The target was a bacterial short-chain dehydrogenase.

Target sequence: MSTAIITGASRGLGLALARALAGPDRRLIIDARGAAELERAARELGRQGDVVALAGDVADPAHRRALVAAAGDRVDLLVNNASVLGPSPQPSLAGYPLDELQRVMRVNVLAPLALIQLALPRMAPGAAIVNVTSDAAVEPYPGWGGYGSAKAALEQLGAVLAAEHPQLRILTVDPGDMRTRMHQEAFPGEDISDRPPPEASVPGLLALIGGTQPSGRYVARDVAVTVTA

Starting minibinder sequence: SLTKEEMAEALSLLRKILTFAQKMIDDGASPEDIEAFLEYLESQLAKQAPPGIAAKYKKLFDAAMAKKDYREAARVLEEFLRTLEEMNR

Modelled complex:
């Protein structure tokens, strides 16, 4: 039985990926901040397989320790998907409240690294880490300096971790624009119904997770998906 | 600020977490993993409780944990959870 940790899995991309990974041969350990929404997700996923769901904030060290404790002796997959946008609407960097940026860094950068540190002793050769990133990490979009700088830091941490651990697959994955609550927060008051659903990015993620691609940066919707008979 | 339904869902999740903690103990998980999981569960229960109830169960929980008596610690948390479930009915 394989074991996977997916953060931020009560809605959006995390839930879409959890639905696709759930099954009798895998334990899913999932989290989200909202206990009620997470319970509903866990109930649905529990019909498909073994699911452990912990409400909490990835920025909390005790919460991170509990997530990895639930995995037991092995972690085959860690998906760092939980993230926060920061203030909405997004301030320019010149006026960005630094206490808010500190929060963004704790959730989007430090929490992923801390989860990796906890999981590494339990990850055998060939185990995978997926760090969910954004094109805001590499494109200088006005207003995206807080979120984008955090994702850029996450990308560099992933690249360095890959160099330090060549036995692991460290996959930094941009899912593209998605019709999600966080994307709506980025565009307050705007109609985002034309964006793809988060499910559109799942086939590429599954191909990466189950494939042999080396550590690196990928765009989920550009990943070649092999059709099997 | 939670509705009665939202509280029931949160407590349902904590019930599943308690069951998993009992399984960890029965299966002989490492003390470090058991402690991390039990401490997480205590903290989550305390957040849902009036301060006096949280303080009562914290004292009992800490005493069991100091002795490394994880079955007693889990029993204390089961009583705590039952108290919260009854209060929410």
């Amino acid at each position: 039985m394989s074991t996977a940790i997916i953060t931020g899995a009560s809605r959006g991309l995390g839930l879409a990926l959890a639905r696709a990974l759930a099954g009798p041969d895998r334990r899913l350990i999932i989290d989200a901040r909202g206990a009620a929404e997470l319970e509903r997700a866990a109930r649905e996923l529990g019909r498909q397989g073994d699911v452990v769901a912990l409400a909490g904030d990835v920025a909390d060290p005790a919460h991170r320790r509990a997530l990895v404790a639930a995995a037991g002796d092995r972690v085959d997959l860690l998906v760092n998907n939980a993230s926060v946008l920061g203030p909405s609407p997004q301030p320019s960097l010149a006026g960005y409240p630094l206490d808010e940026l500190q929060r963004v860094m704790r959730v989007n950068v430090l929490a992923p690294l801390a989860l990796i540190q906890l999981a590494l002793p339990r990850m055998a050769p060939g185990a995978a880490i997926v760090n969910v990133t954004s094109d805001a990490a590499v494109e200088p979009y006005p207003g995206w300096g807080g979120y984008g700088s955090a994702k850029a830091a996450l990308e560099q941490l992933g690249a360095v971790l890959a160099a330090e651990h060549p036995q692991l697959r460290i996959l930094t994955v941009d899912p593209g624009d998605m019709r999600t609550r966080m994307h709506q927060e980025a565009f307050p008051g705007e109609d985002i119904s034309d964006r793809p659903p988060p499910e559109a990015s799942v086939p590429g993620l599954l191909a990466l997770i189950g494939g042999t691609q080396p550590s690196g940066r990928y765009v989920a919707r550009d990943v070649a998906v092999t059709v099997t008979a | 600020s939670l509705t009665k339904e939202e509280m029931a869902e949160a407590l349902s999740l904590l019930r599943k977490i308690l069951t998993f903690a009992q399984k960890m103990i029965d299966d002989g998980a490492s003390p470090e993993d058991i402690e991390a999981f039990l401490e997480y569960l205590e903290s989550q229960l305390a957040k849902q409780a009036p301060p006096g109830i949280a303080a009562k169960y914290k004292k009992l929980f800490d005493a069991a944990m100091a002795k490394k008596d994880y079955r007693e610690a889990a029993r204390v948390l089961e009583e705590f959870l039952r108290t919260l479930e009854e209060m929410n009915r």

All structures and binding effects described here were computed rather than measured.

M24F, in the binder's first helix, gave a predicted loss relative to the starting design. Methionine and phenylalanine both rested against target A69, so the ring found no new partner. A flexible side chain may have fitted this spot more easily than a rigid aromatic one.

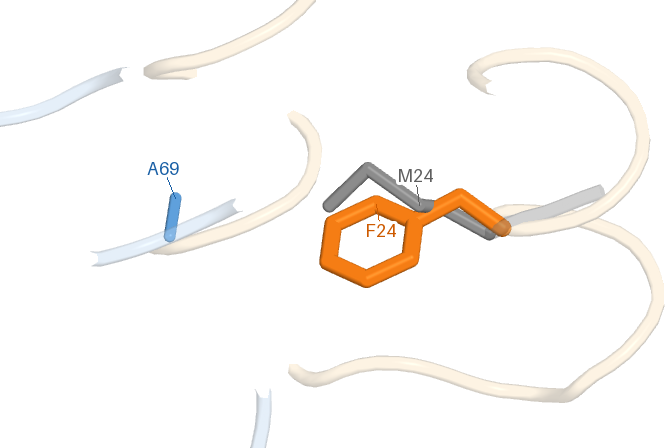
M24F beside target A69, with the old side chain in gray, the new one in orange and the target in blue. Only one of the repeated predictions is pictured each time, with dashes for its possible hydrogen bonds; the text follows the consensus of the predictions, so the two can differ.

With E9L, also in the first helix, the modelled interface improved. The glutamate had packed against target A36 and R40 and formed a salt bridge with R40. Leucine gave up the bridge and lay against target A36 and E39, while binder K16 now sat near the like-charged target R43. Nonpolar packing, perhaps helped by removing a negative charge near target E39, seemed to be worth more than the ion pair. E9L was carried forward.

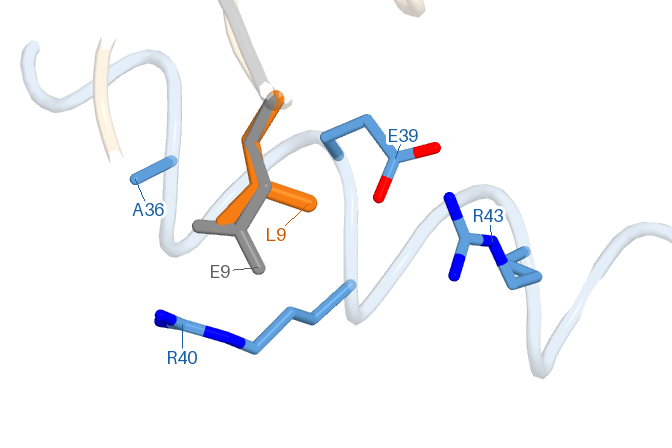
E9L with target A36, E39, R40 and R43.

L13I, a helical turn further along, was predicted to impair binding severely. Leucine had nestled among target A35, L38, E39 and A53, where a helix lay beside a strand. Isoleucine reached only A35 and E39, and binder S12 stopped packing against E39. Branching closer to the backbone probably left part of this hollow unfilled.

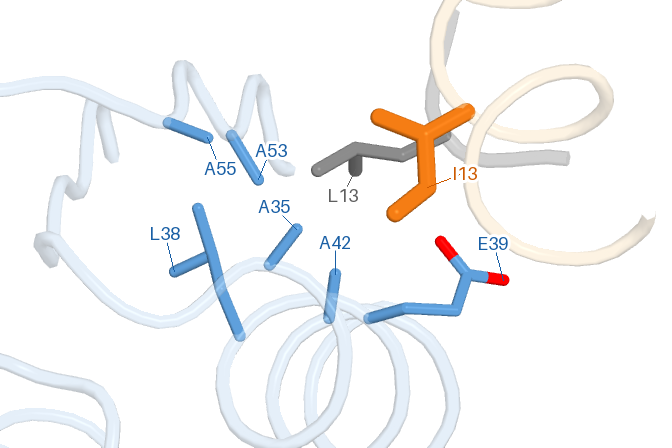
L13I among target A35, L38, E39, A42, A53 and A55.

L13M produced a predicted loss. Methionine kept target L38, E39 and A53 but missed A35, and binder S12 lost both its hydrogen bond and its packing with E39. Together with the isoleucine result, this suggested that the site depended on leucine's shape as well as its hydrophobicity.

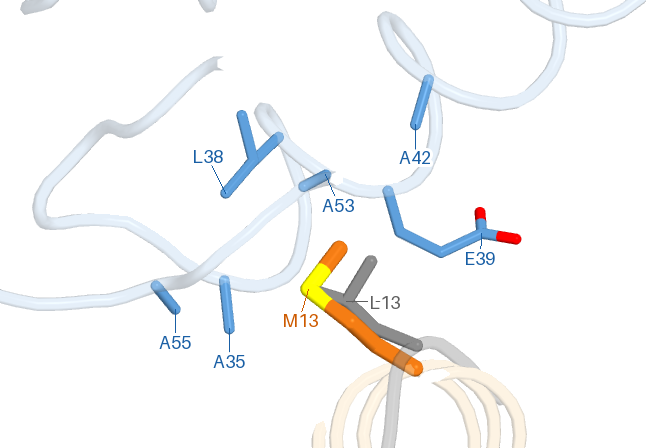
L13M among target A35, L38, E39, A42, A53 and A55.

K16R, in the first helix, left predicted binding essentially unchanged. Arginine preserved the salt bridge to target E39 and added packing there, but remained close to the positive target R43. Elsewhere, binder S12 gained a hydrogen bond to R43, and binder K23 approached the like charge of target R27. These effects may have cancelled out, and lysine was retained.

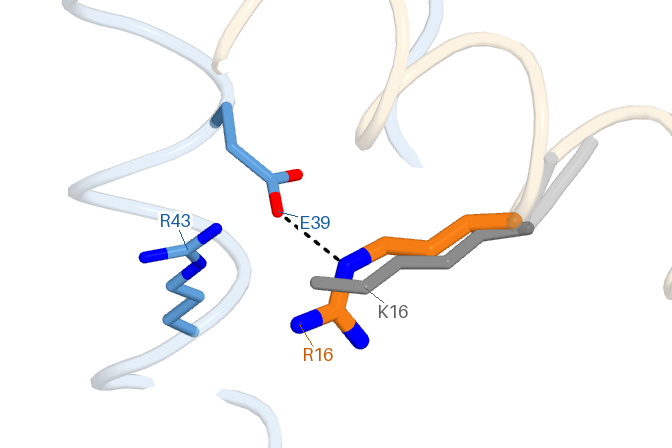
K16R with target E39 and R43.

K23H/D33L changed a residue in each of the first two helices and brought a large predicted loss. Binder K23 had only grazed target R27, whereas D33 had packed against target A69 and formed a salt bridge with target R122. The variant could not be placed reliably on the target, so its contacts were unknown. Removing the bridge was a plausible cost, but this design did not separate the two substitutions.

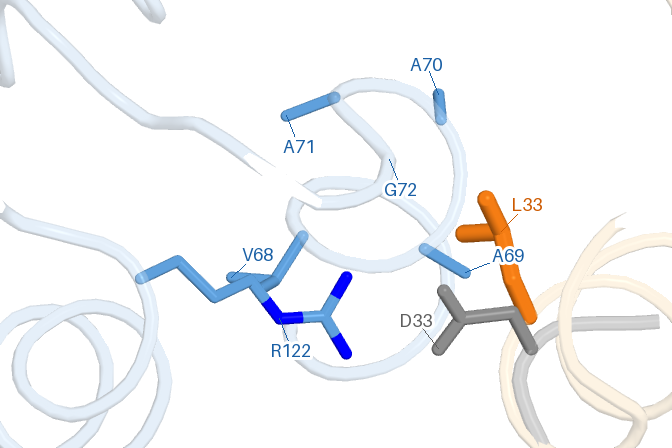
D33L laid onto the earlier design's pose, near target A69, G72 and R122.

The modelled interface deteriorated sharply with Y40I, in the second helix. Tyrosine had lain against target L54 and A66 and hydrogen-bonded to the backbone of target A55. No dependable binding arrangement emerged for the variant. Isoleucine, shorter and without a hydroxyl, presumably could not supply the same combination of reach and polar anchoring.

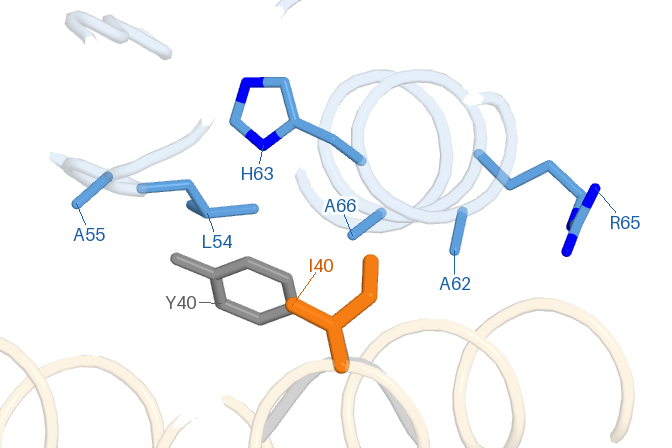
Y40I superimposed on the earlier design's pose, near target L54, A55 and A66.

L13F/Y40W was predicted to impair binding greatly. Phenylalanine touched target L38, E39 and A53 but not A35, and tryptophan kept target L54 and A66 without the bond to A55. Binder L9 also came away from target A36 and E39, and binder S12 lost its hydrogen bond to E39. The larger rings may have shifted the binder, although neither could be blamed individually.

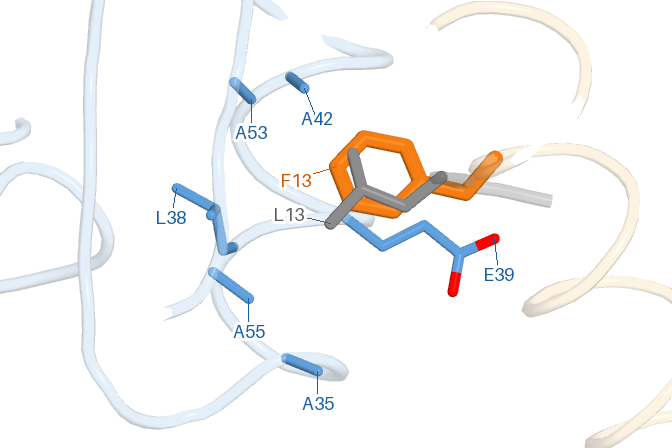
L13F with target A35, L38, E39, A42, A53 and A55.

K23H on its own led to a predicted loss. Lysine's glancing contact with target R27 gave way to a histidine with no consistent partner, a difference too small to explain the result. The loss was milder than with K23H/D33L, which suggested that D33L had added damage of its own.

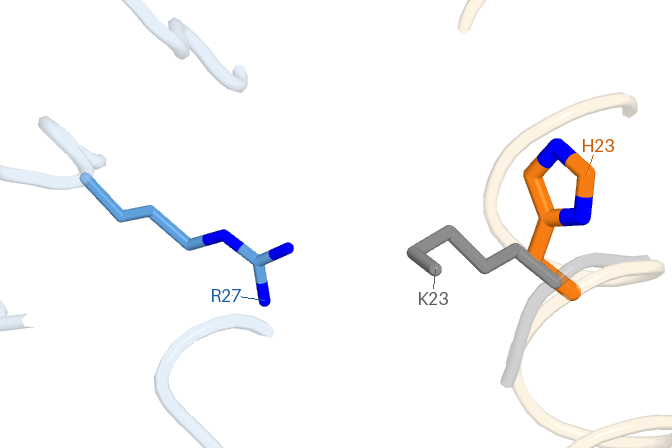
K23H beside target R27.

With L9N, the modelled interface deteriorated. Asparagine still touched target A36 but no longer E39, and binder S12 lost its packing and hydrogen bond with E39 too. Like the original glutamate, a polar amide appeared less suited than leucine to covering this face of the target helix.

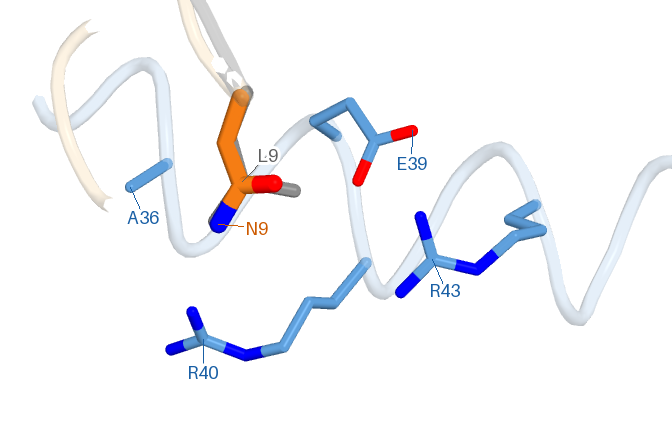
L9N with target A36, E39, R40 and R43.

A large predicted loss followed from Y40M. Methionine packed against target L54 and A66, as tyrosine had, but could not reproduce the hydrogen bond to the target A55 backbone. Hydrophobic contact alone therefore seemed insufficient, although the value of the hydroxyl could not be separated from that of the ring.

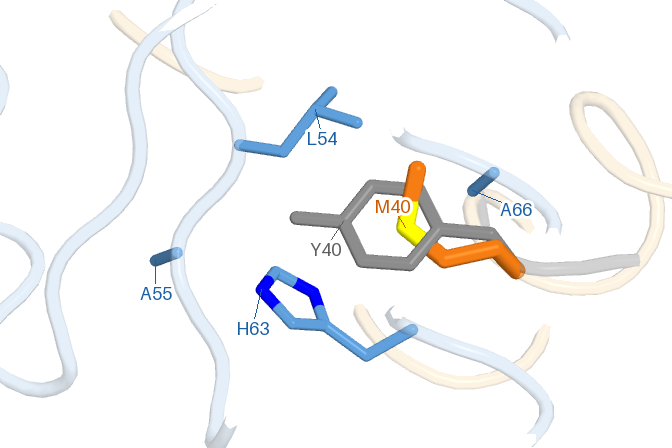
Y40M with target L54, A55, H63 and A66.

S43A/Q48Y, both in the second helix, was predicted to improve binding. Neither original residue had made lasting contact with the target. Alanine made none either, and tyrosine only brushed target A35, so the contacts did not account for the gain. Alanine's preference for helices might have helped, but neither substitution was tested alone. Both joined E9L in the best design so far.

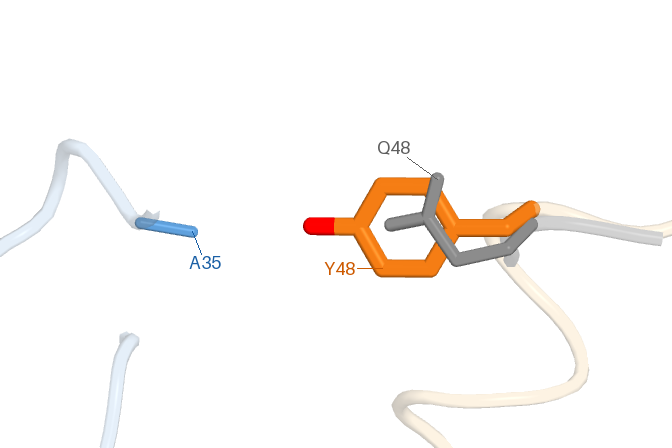
Q48Y near target A35.

I17N, in the first helix, yielded a predicted gain. Isoleucine had packed against target L54, whereas asparagine hydrogen-bonded to the backbone of target A53. The amide probably satisfied an available backbone group on the target strand, which a hydrocarbon could not do. Binder K16 also gained packing against target E39, and I17N was kept.

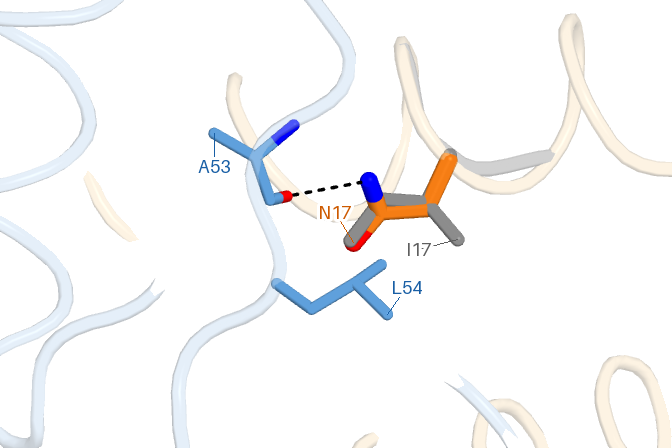
I17N with target A53 and L54.

M24W was predicted to impair binding relative to the best design so far. Tryptophan added target A70 to the existing contact with A69, but binder F20 lost its packing against target R27. As with phenylalanine at position 24, aromatic bulk seemed hard to accommodate, here perhaps at a neighbour's expense.

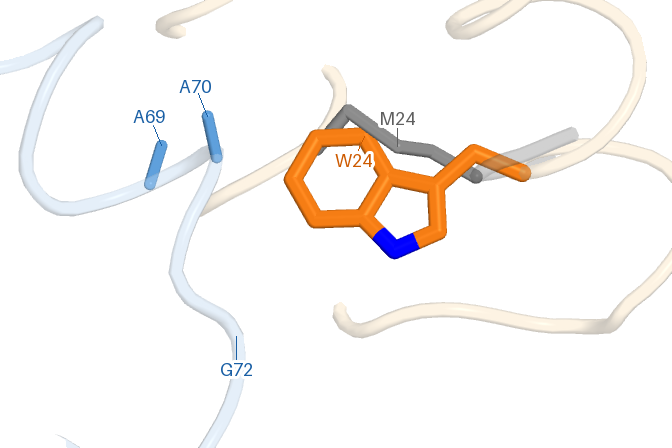
M24W with target A69, A70 and G72.

L9Y/K23R made no appreciable difference to the modelled interface. Tyrosine covered target A36, E39 and R40, as leucine did by this stage. Arginine formed a salt bridge with target D50 but stayed near the positive target R27. Packing was lost between binder E6 and target A36, and between binder K16 and target E39. Gains and losses may have balanced, and neither substitution was adopted.

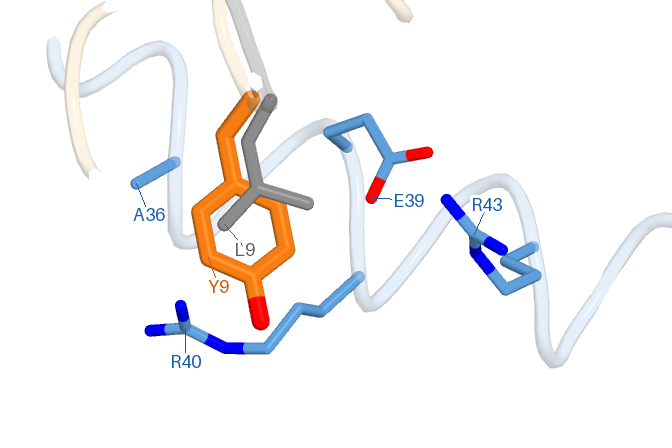
L9Y with target A36, E39, R40 and R43.

K16Y/Y40M resulted in a predicted loss. Binder Y16 exchanged lysine's salt bridge to target E39 and its proximity to target R43 for packing and a backbone hydrogen bond at target V51. Methionine again kept target L54 and A66 without bonding to A55, and binder L9 lost touch with target R40. The loss was smaller than for Y40M alone, but the parent design had changed, so K16Y could not be credited.

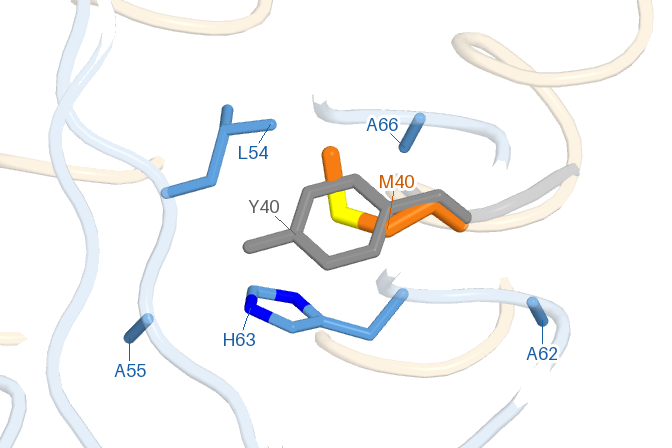
Y40M with target L54, A55, A62, H63 and A66.

Predicted binding stayed about level with E6D/A36E. In the first helix, aspartate kept glutamate's contact with target A36. In the second, the new binder E36 retained alanine's packing against target R65 and added a salt bridge to it, while binder M24 lost contact with target A69. The ion pair may have offered little over contact with water, and these substitutions were not carried forward.

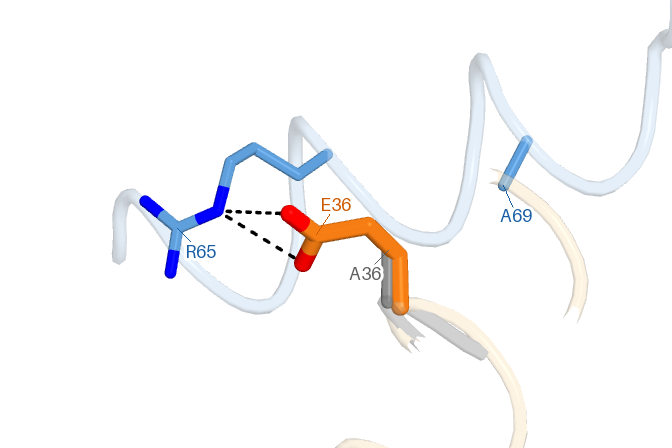
Binder A36E with target R65 and A69.

The best design overall carried E9L/I17N/S43A/Q48Y. It showed a large predicted gain over the start, and its interface was modelled with confidence.

Final sequence: SLTKEEMALALSLLRKNLTFAQKMIDDGASPEDIEAFLEYLEAQLAKYAPPGIAAKYKKLFDAAMAKKDYREAARVLEEFLRTLEEMNR

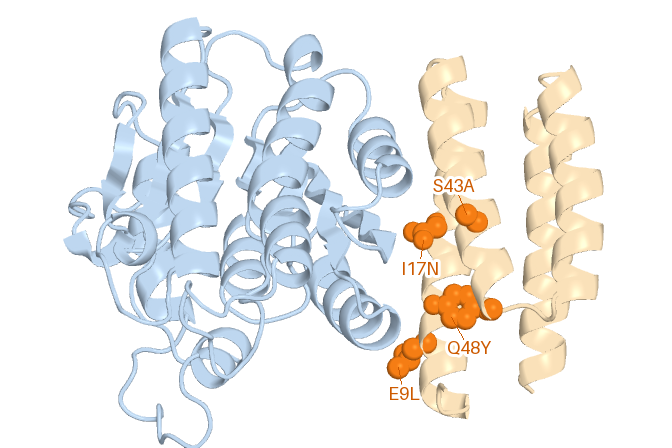
The final complex, with the target in pale blue, the binder in pale orange and the side chains that differ from the start as orange spheres.

The predictions favored two binder helices combining closely fitted nonpolar side chains with hydrogen bonds to the target's strand backbone. On the first helix, that meant leucine at 13, among target A35, L38, E39 and A53, and asparagine at 17, bonded to the A53 backbone. Position 9 suited leucine, with tyrosine tolerated alongside K23R. Binder S12 and a positive residue at 16 engaged target E39, while binder F20 covered target R27, V52 and A70.

On the second helix, the predictions favored tyrosine at 40, which both packed and bonded to the target A55 backbone. Binder F37, never varied, lay against target L54, A66 and A70, and the acidic D33 paired with target R122. S43A/Q48Y was favored as a pair. The models argued against reshaping binder L13, replacing Y40, placing glutamate or asparagine at 9, histidine at 23 or an aromatic ring at 24, and designs with extra salt bridges brought no clear predicted gain.